# Designing an antibody Fv against a Thalassospira marina protein

Our target is the HTH-like domain-containing protein from Thalassospira marina: MNERDLVNVLNEMYEGAASGEAAVMVHLFGIKYANQIKAADTSPSRLAKLSNVPDSYGVEINKGVNLSKFVSVK

Our starting Fv, numbered sequentially along each chain, is: VH: EVQLQQSGAELVKPGASVKLSCTASGFTLQVFFTHWVKQRPEQGLEWIGRILQPFGMIKYDPKFQGKATITADTSSNTAYLQLSSLTSEDTAVYYCARNSLLAYWGQGTTLTVSS VL: DIVLTQSQKFMSTSVGDRVSVTCKASQNIGNYLAWYQQKPGQSPKALIYSATNRYSGVPDRFTGSGSGTDFTLTISNVQSEDLAEYFCQQSYNYVYTFGGGTKLEIK

Folding the sequences together gives this model.
């Protein structure tokens, strides 16, 4: 997956979030796609900047990436 | 050009199973949710569920659990809806749609369940 | 489940008129509402998302309004090609539901 694919998935998960779950879905993106983010020449900060999420959500993506070492998504 | 091309009309007997297909062009199924929607004249539009591969993000309306199975094959860029134990209530047009907000729709597949 | 009620199943209007299609939610759904147009023999077409935002290519005579429980799709300067059924749909939770539809006839 390249940077553009990751931006599209991030937008899908963010825009498809139920009421009150936008940050949760961004965390789940970071958890699920941590390896793909690492393999693509990009970062949580850059993905947030290129997407429809608030730029500050780069922090939320990064939290998900850090959690991926310890958790998996059902 | 974003397109969702659905498989042709099906005429099947009660008790059988059927597998409907939805092939994407102009985009990959890896990056957008694919939804399935059932339409009957008296019941209107009913959302069945959605899928995003490769990580198995699948959700069903509880009314369709056990009836419907949604899968996707990213190598052929095709999503599938399998319906089991068919009855006359399964006679409908079935649509696939793309995006969390159902922005793009396929042309629909007519399924008729008849003795 | 979140029930969306479109109280008018049929509406009749004339070219040039202004018509309003209503949708009422069984609970507060914020702005998590979309509108779709389905012309006879065609698949649905997305018109409005987030209660008020038009998709690209949708004529500006289509206007979404409302929030919470009461939503309206207004068609100004109705055209003959607006002959269709109109559906609302909620995305407030992950199990999407649709309104029953409103068929618009053009005299």
């Amino acid at each position: 997956m390249n940077e553009r694919d990751l931006v599209n998935v991030l937008n899908e998960m963010y825009e498809g979030a139920a009421s009150g779950e936008a940050a949760v879905m961004v965390h789940l993106f970071g958890i699920k796609y941590a390896n793909q983010i690492k393999a693509a020449d990009t970062s949580p900060s850059r993905l947030a900047k290129l997407s429809n999420v608030p730029d500050s959500y780069g922090v939320e993506i990064n939290k998900g990436v850090n959690l991926s070492k310890f958790v998996s998504v059902k | 050009e974003v397109q969702l091309q659905q498989s042709g009309a099906e005429l099947v007997k009660p008790g059988a199973s059927v597998k409907l297909s939805c092939t994407a062009s102009g985009f990959t199924l890896q990056v957008f949710f694919t939804h399935w929607v059932k339409q009957r004249p008296e019941q209107g539009l009913e959302w069945i569920g959605r899928i995003l591969q490769p990580f198995g993000m699948i959700k069903y309306d509880p009314k369709f659990q056990g009836k419907a199975t949604i899968t996707a094959d990213t190598s052929s860029n095709t999503a599938y809806l399998q319906l089991s134990s068919l009855t006359s209530e399964d006679t409908a047009v079935y649509y696939c749609a793309r995006n969390s907000l159902l922005a793009y729709w396929g042309q629909g597949t007519t399924l008729t369940v008849s003795s | 489940d979140i029930v969306l009620t479109q109280s008018q199943k049929f509406m009749s209007t004339s070219v040039g008129d202004r018509v309003s299609v209503t949708c009422k939610a069984s609970q507060n759904i914020g702005n998590y509402l979309a509108w779709y147009q389905q012309k006879p023999g065609q698949s649905p077409k997305a018109l409005i998302y987030s209660a008020t935002n038009r998709y690209s290519g949708v004529p500006d005579r289509f206007t979404g309004s409302g929030s919470g429980t009461d939503f309206t799709l207004t068609i100004s300067n109705v055209q003959s090609e607006d002959l269709a059924e109109y559906f609302c749909q909620q995305s407030y939770n992950y199990v999407y539901t649709f309104g029953g539809g409103t068929k618009l006839e053009i005299k």

Every structure and every effect on binding here comes from computation rather than experiment.

## The loops facing target residues 8 to 21

We begin with heavy-chain Phe33→Ile. The phenylalanine rests against target Glu12 and hydrogen-bonds to it through the backbone. With this swap in place, the binder is predicted to fall far short of the parent, our best design so far. No reliable bound structure emerges, so we can only guess that a side chain branching near the backbone fits poorly here.

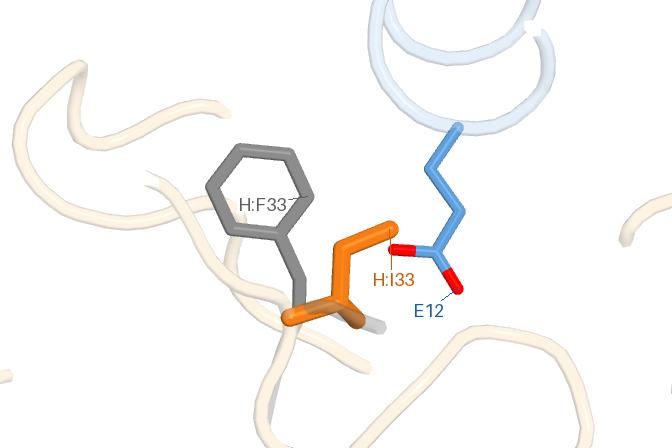
Heavy-chain Phe33→Ile beside target Glu12, with the old side chain gray, the new one orange and the target blue. These views use one predicted model apiece and draw its polar contacts as dashes; the text counts only contacts that most of the models share.

Now take light-chain Tyr94→Gly. The tyrosine touches target Ala17, Ala18 and Glu21, hydrogen-bonding to Glu21 and the Ala18 backbone. Once the swap is made, the binder is predicted to hold more tightly, and this mutant becomes the parent. Glycine merely grazes target Ala18, so contacts don't explain the gain; perhaps the loop benefits from extra room or flexibility.

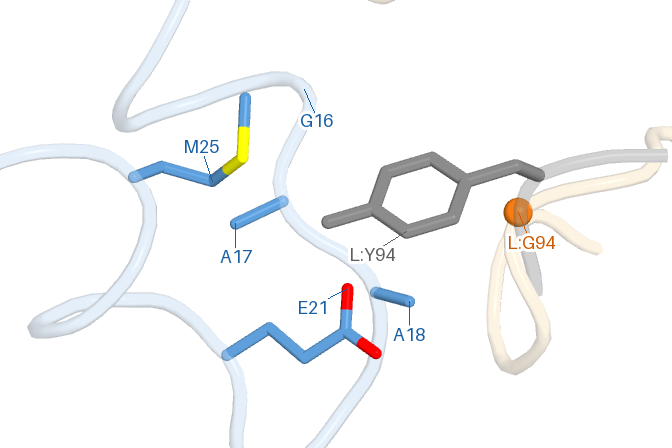
Light-chain Tyr94→Gly near target Ala17, Ala18 and Glu21.

Next is heavy-chain Phe32→Met, where the ring lies against target Asn8 and Glu12. This mutant's predicted affinity drops sharply. Methionine only brushes target Glu12, and heavy-chain Val31 shifts from target Asp5 and Asn8 toward Met13 and Tyr33. A flat ring may help seat this loop on the helix.

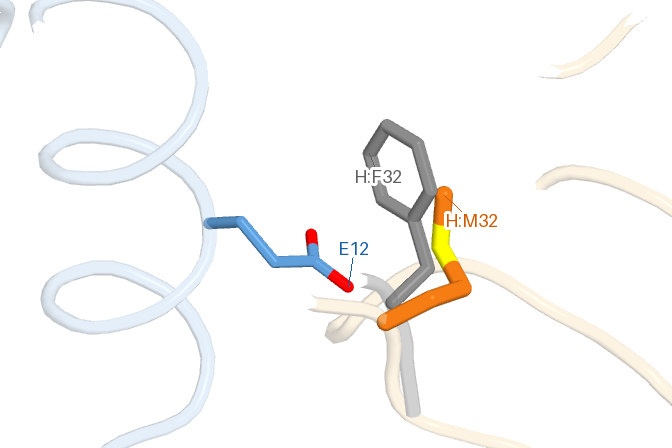
Heavy-chain Phe32→Met at target Glu12, with the old binder overlaid on the new pose.

Heavy-chain Ser100→Arg replaces a small residue that hydrogen-bonds with target Glu12 and touches Glu15. If you make this swap, predicted binding goes far down. We get no dependable pose. Arginine might seem a natural partner for those acids, but it is probably too large for serine's close approach.

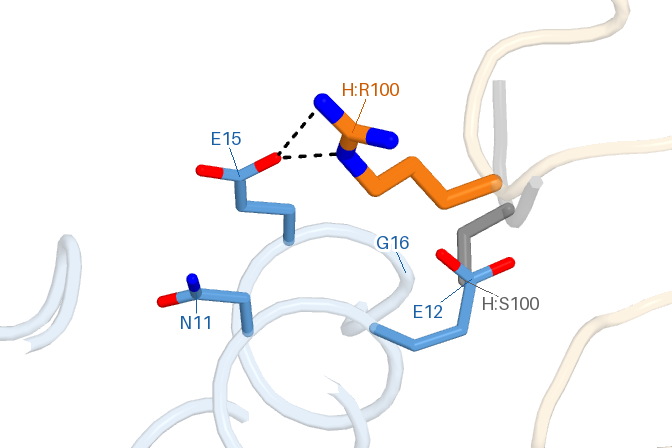
Heavy-chain Ser100→Arg near target Asn11, Glu12, Glu15 and Gly16.

## The patch around target Tyr33 and the neighboring loops

Consider heavy-chain Met57→Asp/Asn99→Lys. The methionine lies across target Met13, Lys32 and Tyr33, while the asparagine meets target Glu12. The pair makes predicted binding much weaker, and the pose becomes uncertain. Pressing a charge against a largely nonpolar patch could be costly, but we can't separate the two swaps.

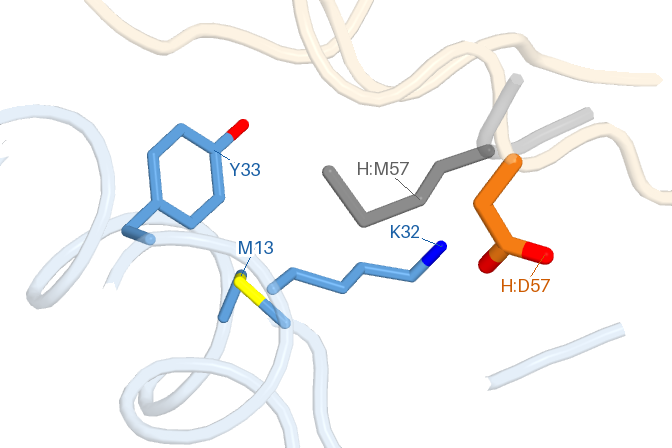
Heavy-chain Met57→Asp, overlaid on the earlier pose, near target Met13, Lys32 and Tyr33.

Close by is heavy-chain Phe55→Leu. This phenylalanine contacts target Lys32, Tyr33 and Gln36, with a backbone hydrogen bond to Lys32. With leucine in place, the binder roughly matches the parent in predicted binding, and we keep the parent. Only the contact with target Gln36 goes, suggesting that a smaller hydrophobic residue suffices in this setting.

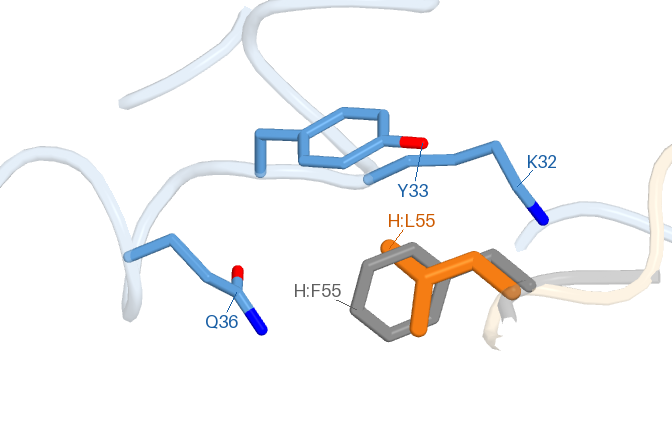
Heavy-chain Phe55→Leu beside target Lys32, Tyr33 and Gln36.

Light-chain Gly94→Val changes the glycine that skims target Ala18. Once valine is there, the binder is expected to bind far more loosely. Valine skims the same alanine, and heavy-chain Ser100 even gains a hydrogen bond to target Glu12. The contacts offer no explanation, though a loop shape that favors glycine would fit.

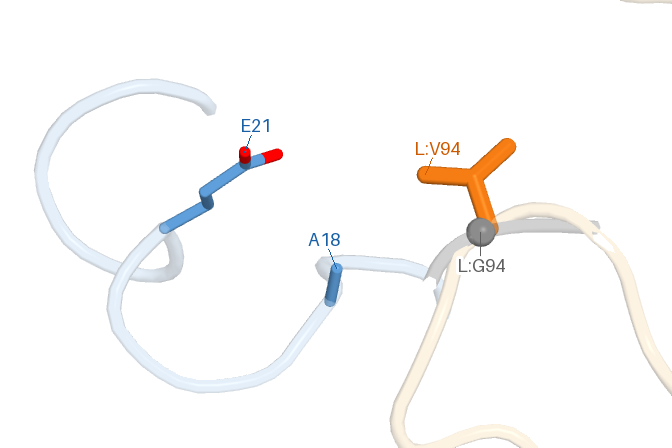
Light-chain Gly94→Val near target Ala18 and Glu21.

Heavy-chain Phe33→Asn returns us to the ring resting on target Glu12. The mutant's computed affinity falls steeply, with no trustworthy structure to inspect. A short polar side chain may be unable to supply the packing that holds this backbone against the glutamate.

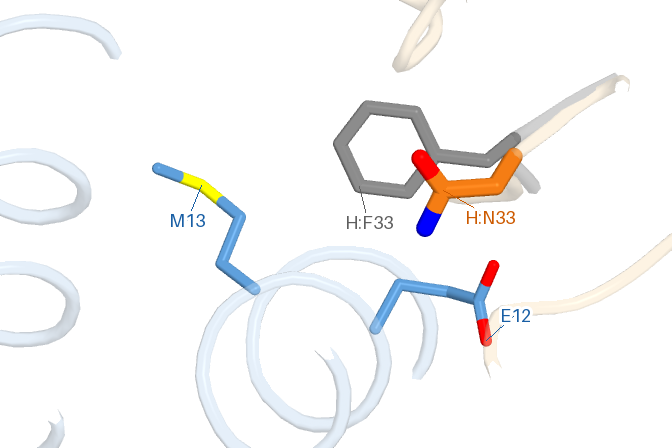
Heavy-chain Phe33→Asn, overlaid on the earlier pose, beside target Glu12 and Met13.

Now we try heavy-chain Phe32→Tyr/Met57→Phe. The old ring touches target Asn8 and Glu12; the methionine touches target Met13, Lys32 and Tyr33. If you make both swaps, predicted binding goes up, so both carry forward. Each position keeps its partners, and heavy-chain Asn99 gains a hydrogen bond to target Glu12. The new rings may seat the loops better, though neither can claim the credit alone.

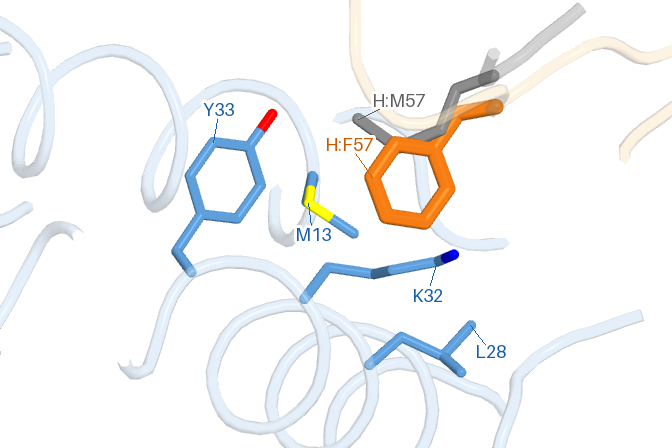
Heavy-chain Met57→Phe among target Met13, Leu28, Lys32 and Tyr33.

Heavy-chain Tyr32→Lys/Phe57→Ile replaces both rings, with the contacts we just saw. This makes modelled binding much weaker. Lysine scarcely reaches target Glu12, isoleucine scarcely reaches target Leu28, and heavy-chain Val31 leaves target Asp5 and Asn8. Losing the broad aromatic surfaces probably lets the binder slip.

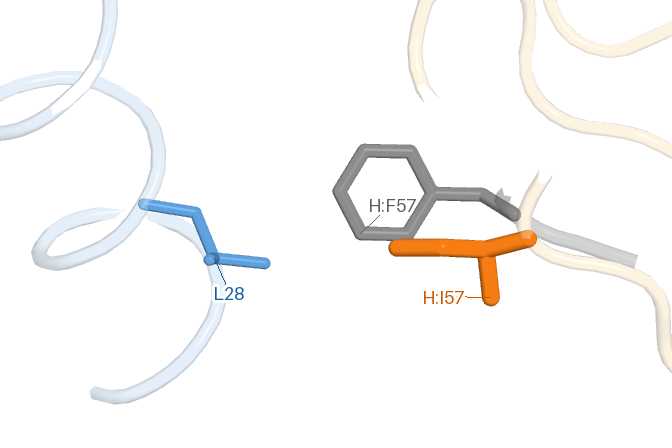
Heavy-chain Phe57→Ile near target Leu28, with the old binder overlaid on the new pose.

We revisit heavy-chain Phe55→Leu in the current parent, where the ring still meets target Lys32, Tyr33 and Gln36. With leucine in place, the binder is predicted to underperform the parent. Leucine gains a backbone hydrogen bond to target Lys32 but loses Gln36. The same swap was neutral earlier, so its cost apparently depends on the surrounding residues.

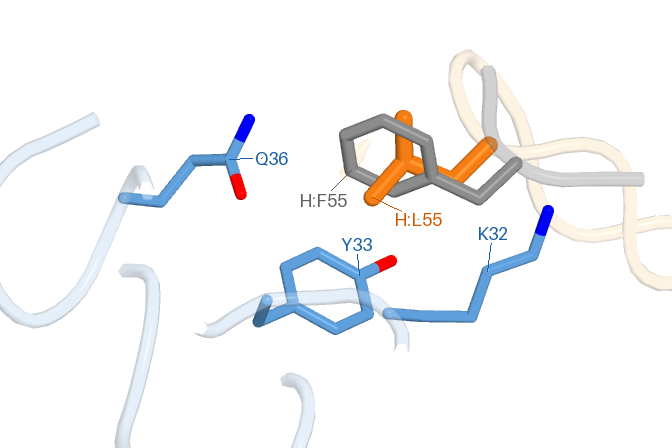
Heavy-chain Phe55→Leu against target Lys32, Tyr33 and Gln36.

In heavy-chain Val31→Thr/Phe57→Met, the valine starts against target Asp5, Asn8 and Val9, and the ring against target Met13, Lys32 and Tyr33. Once both are swapped, the binder is predicted to bind about as before, and the parent stays. Threonine loses target Asn8, methionine keeps the ring's partners, and the heavy-chain Phe55 backbone hydrogen-bonds to target Lys32. Small losses and gains may cancel.

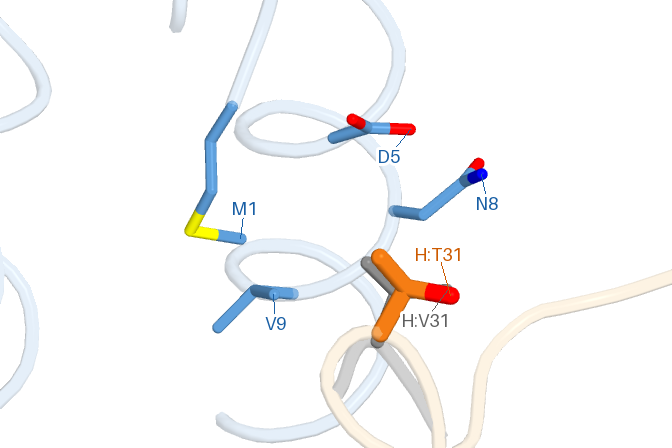
Heavy-chain Val31→Thr near target Met1, Asp5, Asn8 and Val9.

Heavy-chain Phe57→Glu changes only that ring on target Met13, Lys32 and Tyr33. The mutant's predicted affinity decreases. Glutamate forms a salt bridge with target Lys32 but gives up Met13 and Tyr33, and heavy-chain Asn99 loses its hydrogen bond to target Glu12. The charge pair seemingly cannot repay the lost packing.

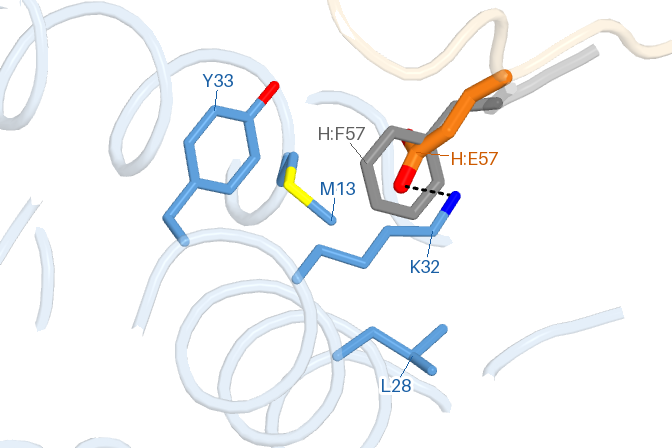
Heavy-chain Phe57→Glu among target Met13, Leu28, Lys32 and Tyr33.

Heavy-chain Leu52→Tyr enlarges a residue in light contact with target Val9, Met13 and Tyr33. If you make this swap, computed binding goes down. Tyrosine settles on target Met13, but heavy-chain Phe57 loses that residue and heavy-chain Val31 loses target Asp5. Although heavy-chain Phe55 finds new partners, the added bulk may displace useful neighbors.

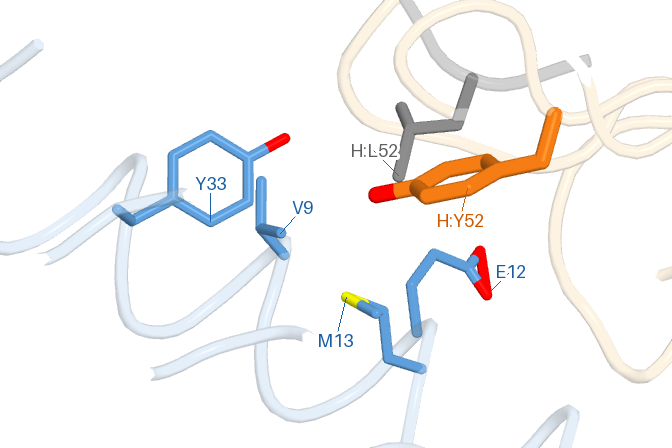
Heavy-chain Leu52→Tyr near target Val9, Glu12, Met13 and Tyr33.

## Across the site: target Glu12, Ser19 and Tyr33

Here we pair heavy-chain Asn99→Gln/light-chain Tyr32→His. The asparagine hydrogen-bonds to target Glu12, and the tyrosine leans on target Ser19. Together the swaps make predicted binding weaker. Glutamine bonds to the backbone of target Glu12 instead, while histidine hardly reaches target Ser19. Either the longer amide or the smaller ring could be responsible.

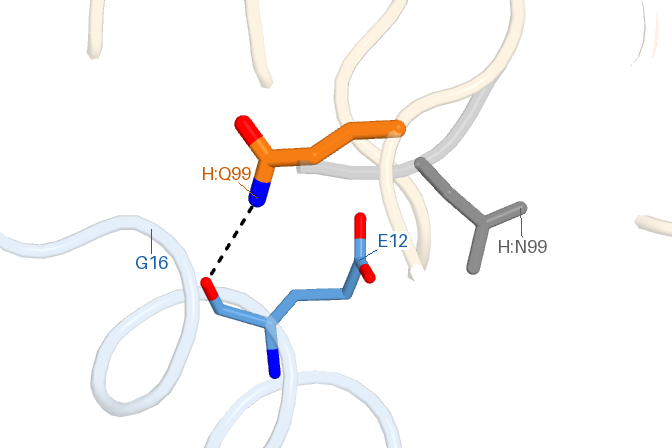
Heavy-chain Asn99→Gln beside target Glu12 and Gly16.

Heavy-chain Phe55→Leu/Phe57→Tyr alters rings that share target Lys32 and Tyr33, the first also touching Gln36 and the second Met13. With both swaps in place, the binder is predicted to trail the parent badly. Tyrosine has no lasting target contact, and leucine now meets target Met13, Lys32 and Val73. The added hydroxyl may suit this patch poorly, but remember that leucine alone already carries a cost.

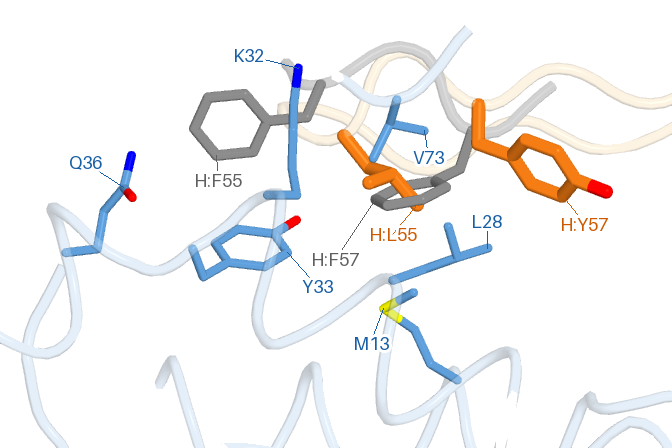
Heavy-chain Phe55→Leu/Phe57→Tyr among target Met13, Leu28, Lys32, Tyr33, Gln36 and Val73.

Heavy-chain Pro54→Ala changes a residue with no persistent target contact. Once alanine is there, the binder is predicted to bind more tightly, and we have a new parent. The backbones of heavy-chain Ala54 and Phe55 now hydrogen-bond to target Tyr33. That phenylalanine trades target Gln36 for Met13 and Leu28, while heavy-chain Phe57 releases target Lys32 and Tyr33. Removing proline frees a backbone NH and probably lets the loop resettle.

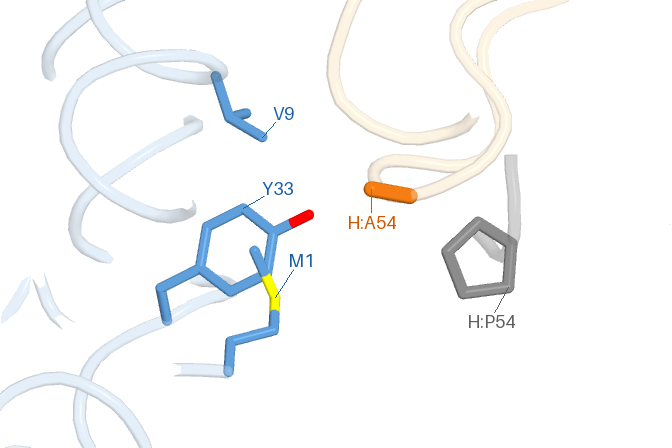
Heavy-chain Pro54→Ala near target Met1, Val9 and Tyr33, with the old binder overlaid on the new pose.

Heavy-chain Phe33→Met again replaces the ring on target Glu12. Predicted affinity is roughly maintained, and the parent stays. Methionine preserves the packing and backbone hydrogen bond, although heavy-chain Asn99 loses its bond to that glutamate. A long, unbranched hydrophobic side chain can apparently stand in where isoleucine and asparagine cannot.

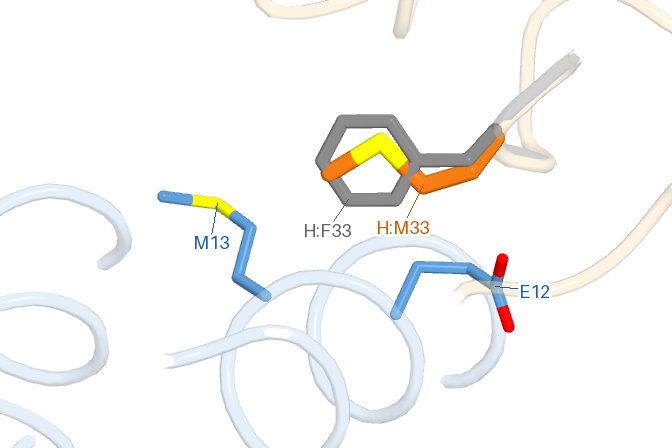
Heavy-chain Phe33→Met beside target Glu12 and Met13.

## The whole interface

Our best design carries light-chain Tyr94→Gly and heavy-chain Phe32→Tyr/Pro54→Ala/Met57→Phe, and is predicted to bind far better than the start.

Its sequence is: VH: EVQLQQSGAELVKPGASVKLSCTASGFTLQVYFTHWVKQRPEQGLEWIGRILQAFGFIKYDPKFQGKATITADTSSNTAYLQLSSLTSEDTAVYYCARNSLLAYWGQGTTLTVSS VL: DIVLTQSQKFMSTSVGDRVSVTCKASQNIGNYLAWYQQKPGQSPKALIYSATNRYSGVPDRFTGSGSGTDFTLTISNVQSEDLAEYFCQQSYNGVYTFGGGTKLEIK

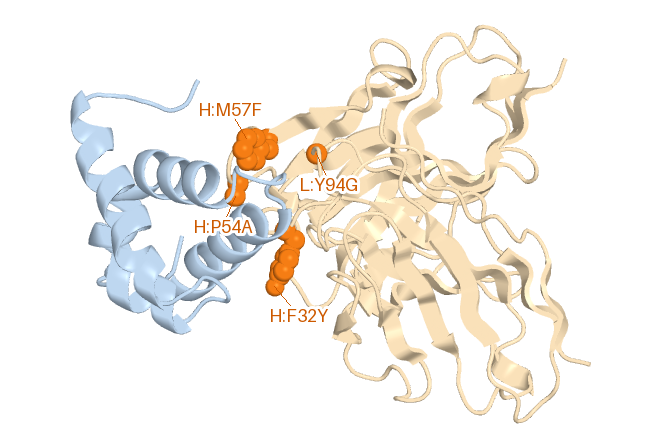
The final complex, with the target pale blue, the binder pale orange and the changed side chains as orange spheres.

So what does this target want? The predictions favor surrounding target Glu12 with heavy-chain residues: an aromatic ring at 32, phenylalanine or methionine at 33, and the small polar Asn99 and Ser100. Alongside, heavy-chain Val31 covers target Asp5, Asn8 and Val9, while light-chain Tyr32 and Tyr92 hold target Ser19.

On the patch formed by target Met13, Met25, Leu28, Tyr33 and Val73, they favor hydrophobic heavy-chain residues: phenylalanine at 55 and phenylalanine, or possibly methionine, at 57. They also prefer alanine to proline at heavy-chain 54, and glycine at light-chain 94, probably for the loop shapes these allow.

They argue against methionine at heavy-chain 32, isoleucine or asparagine at 33, tyrosine at 52, an acid at 57 and arginine at 100, and against valine at light-chain 94. Every mutant that adds a charged residue has weaker predicted binding, so the predictions favor close fit and backbone hydrogen bonds over new charge pairs.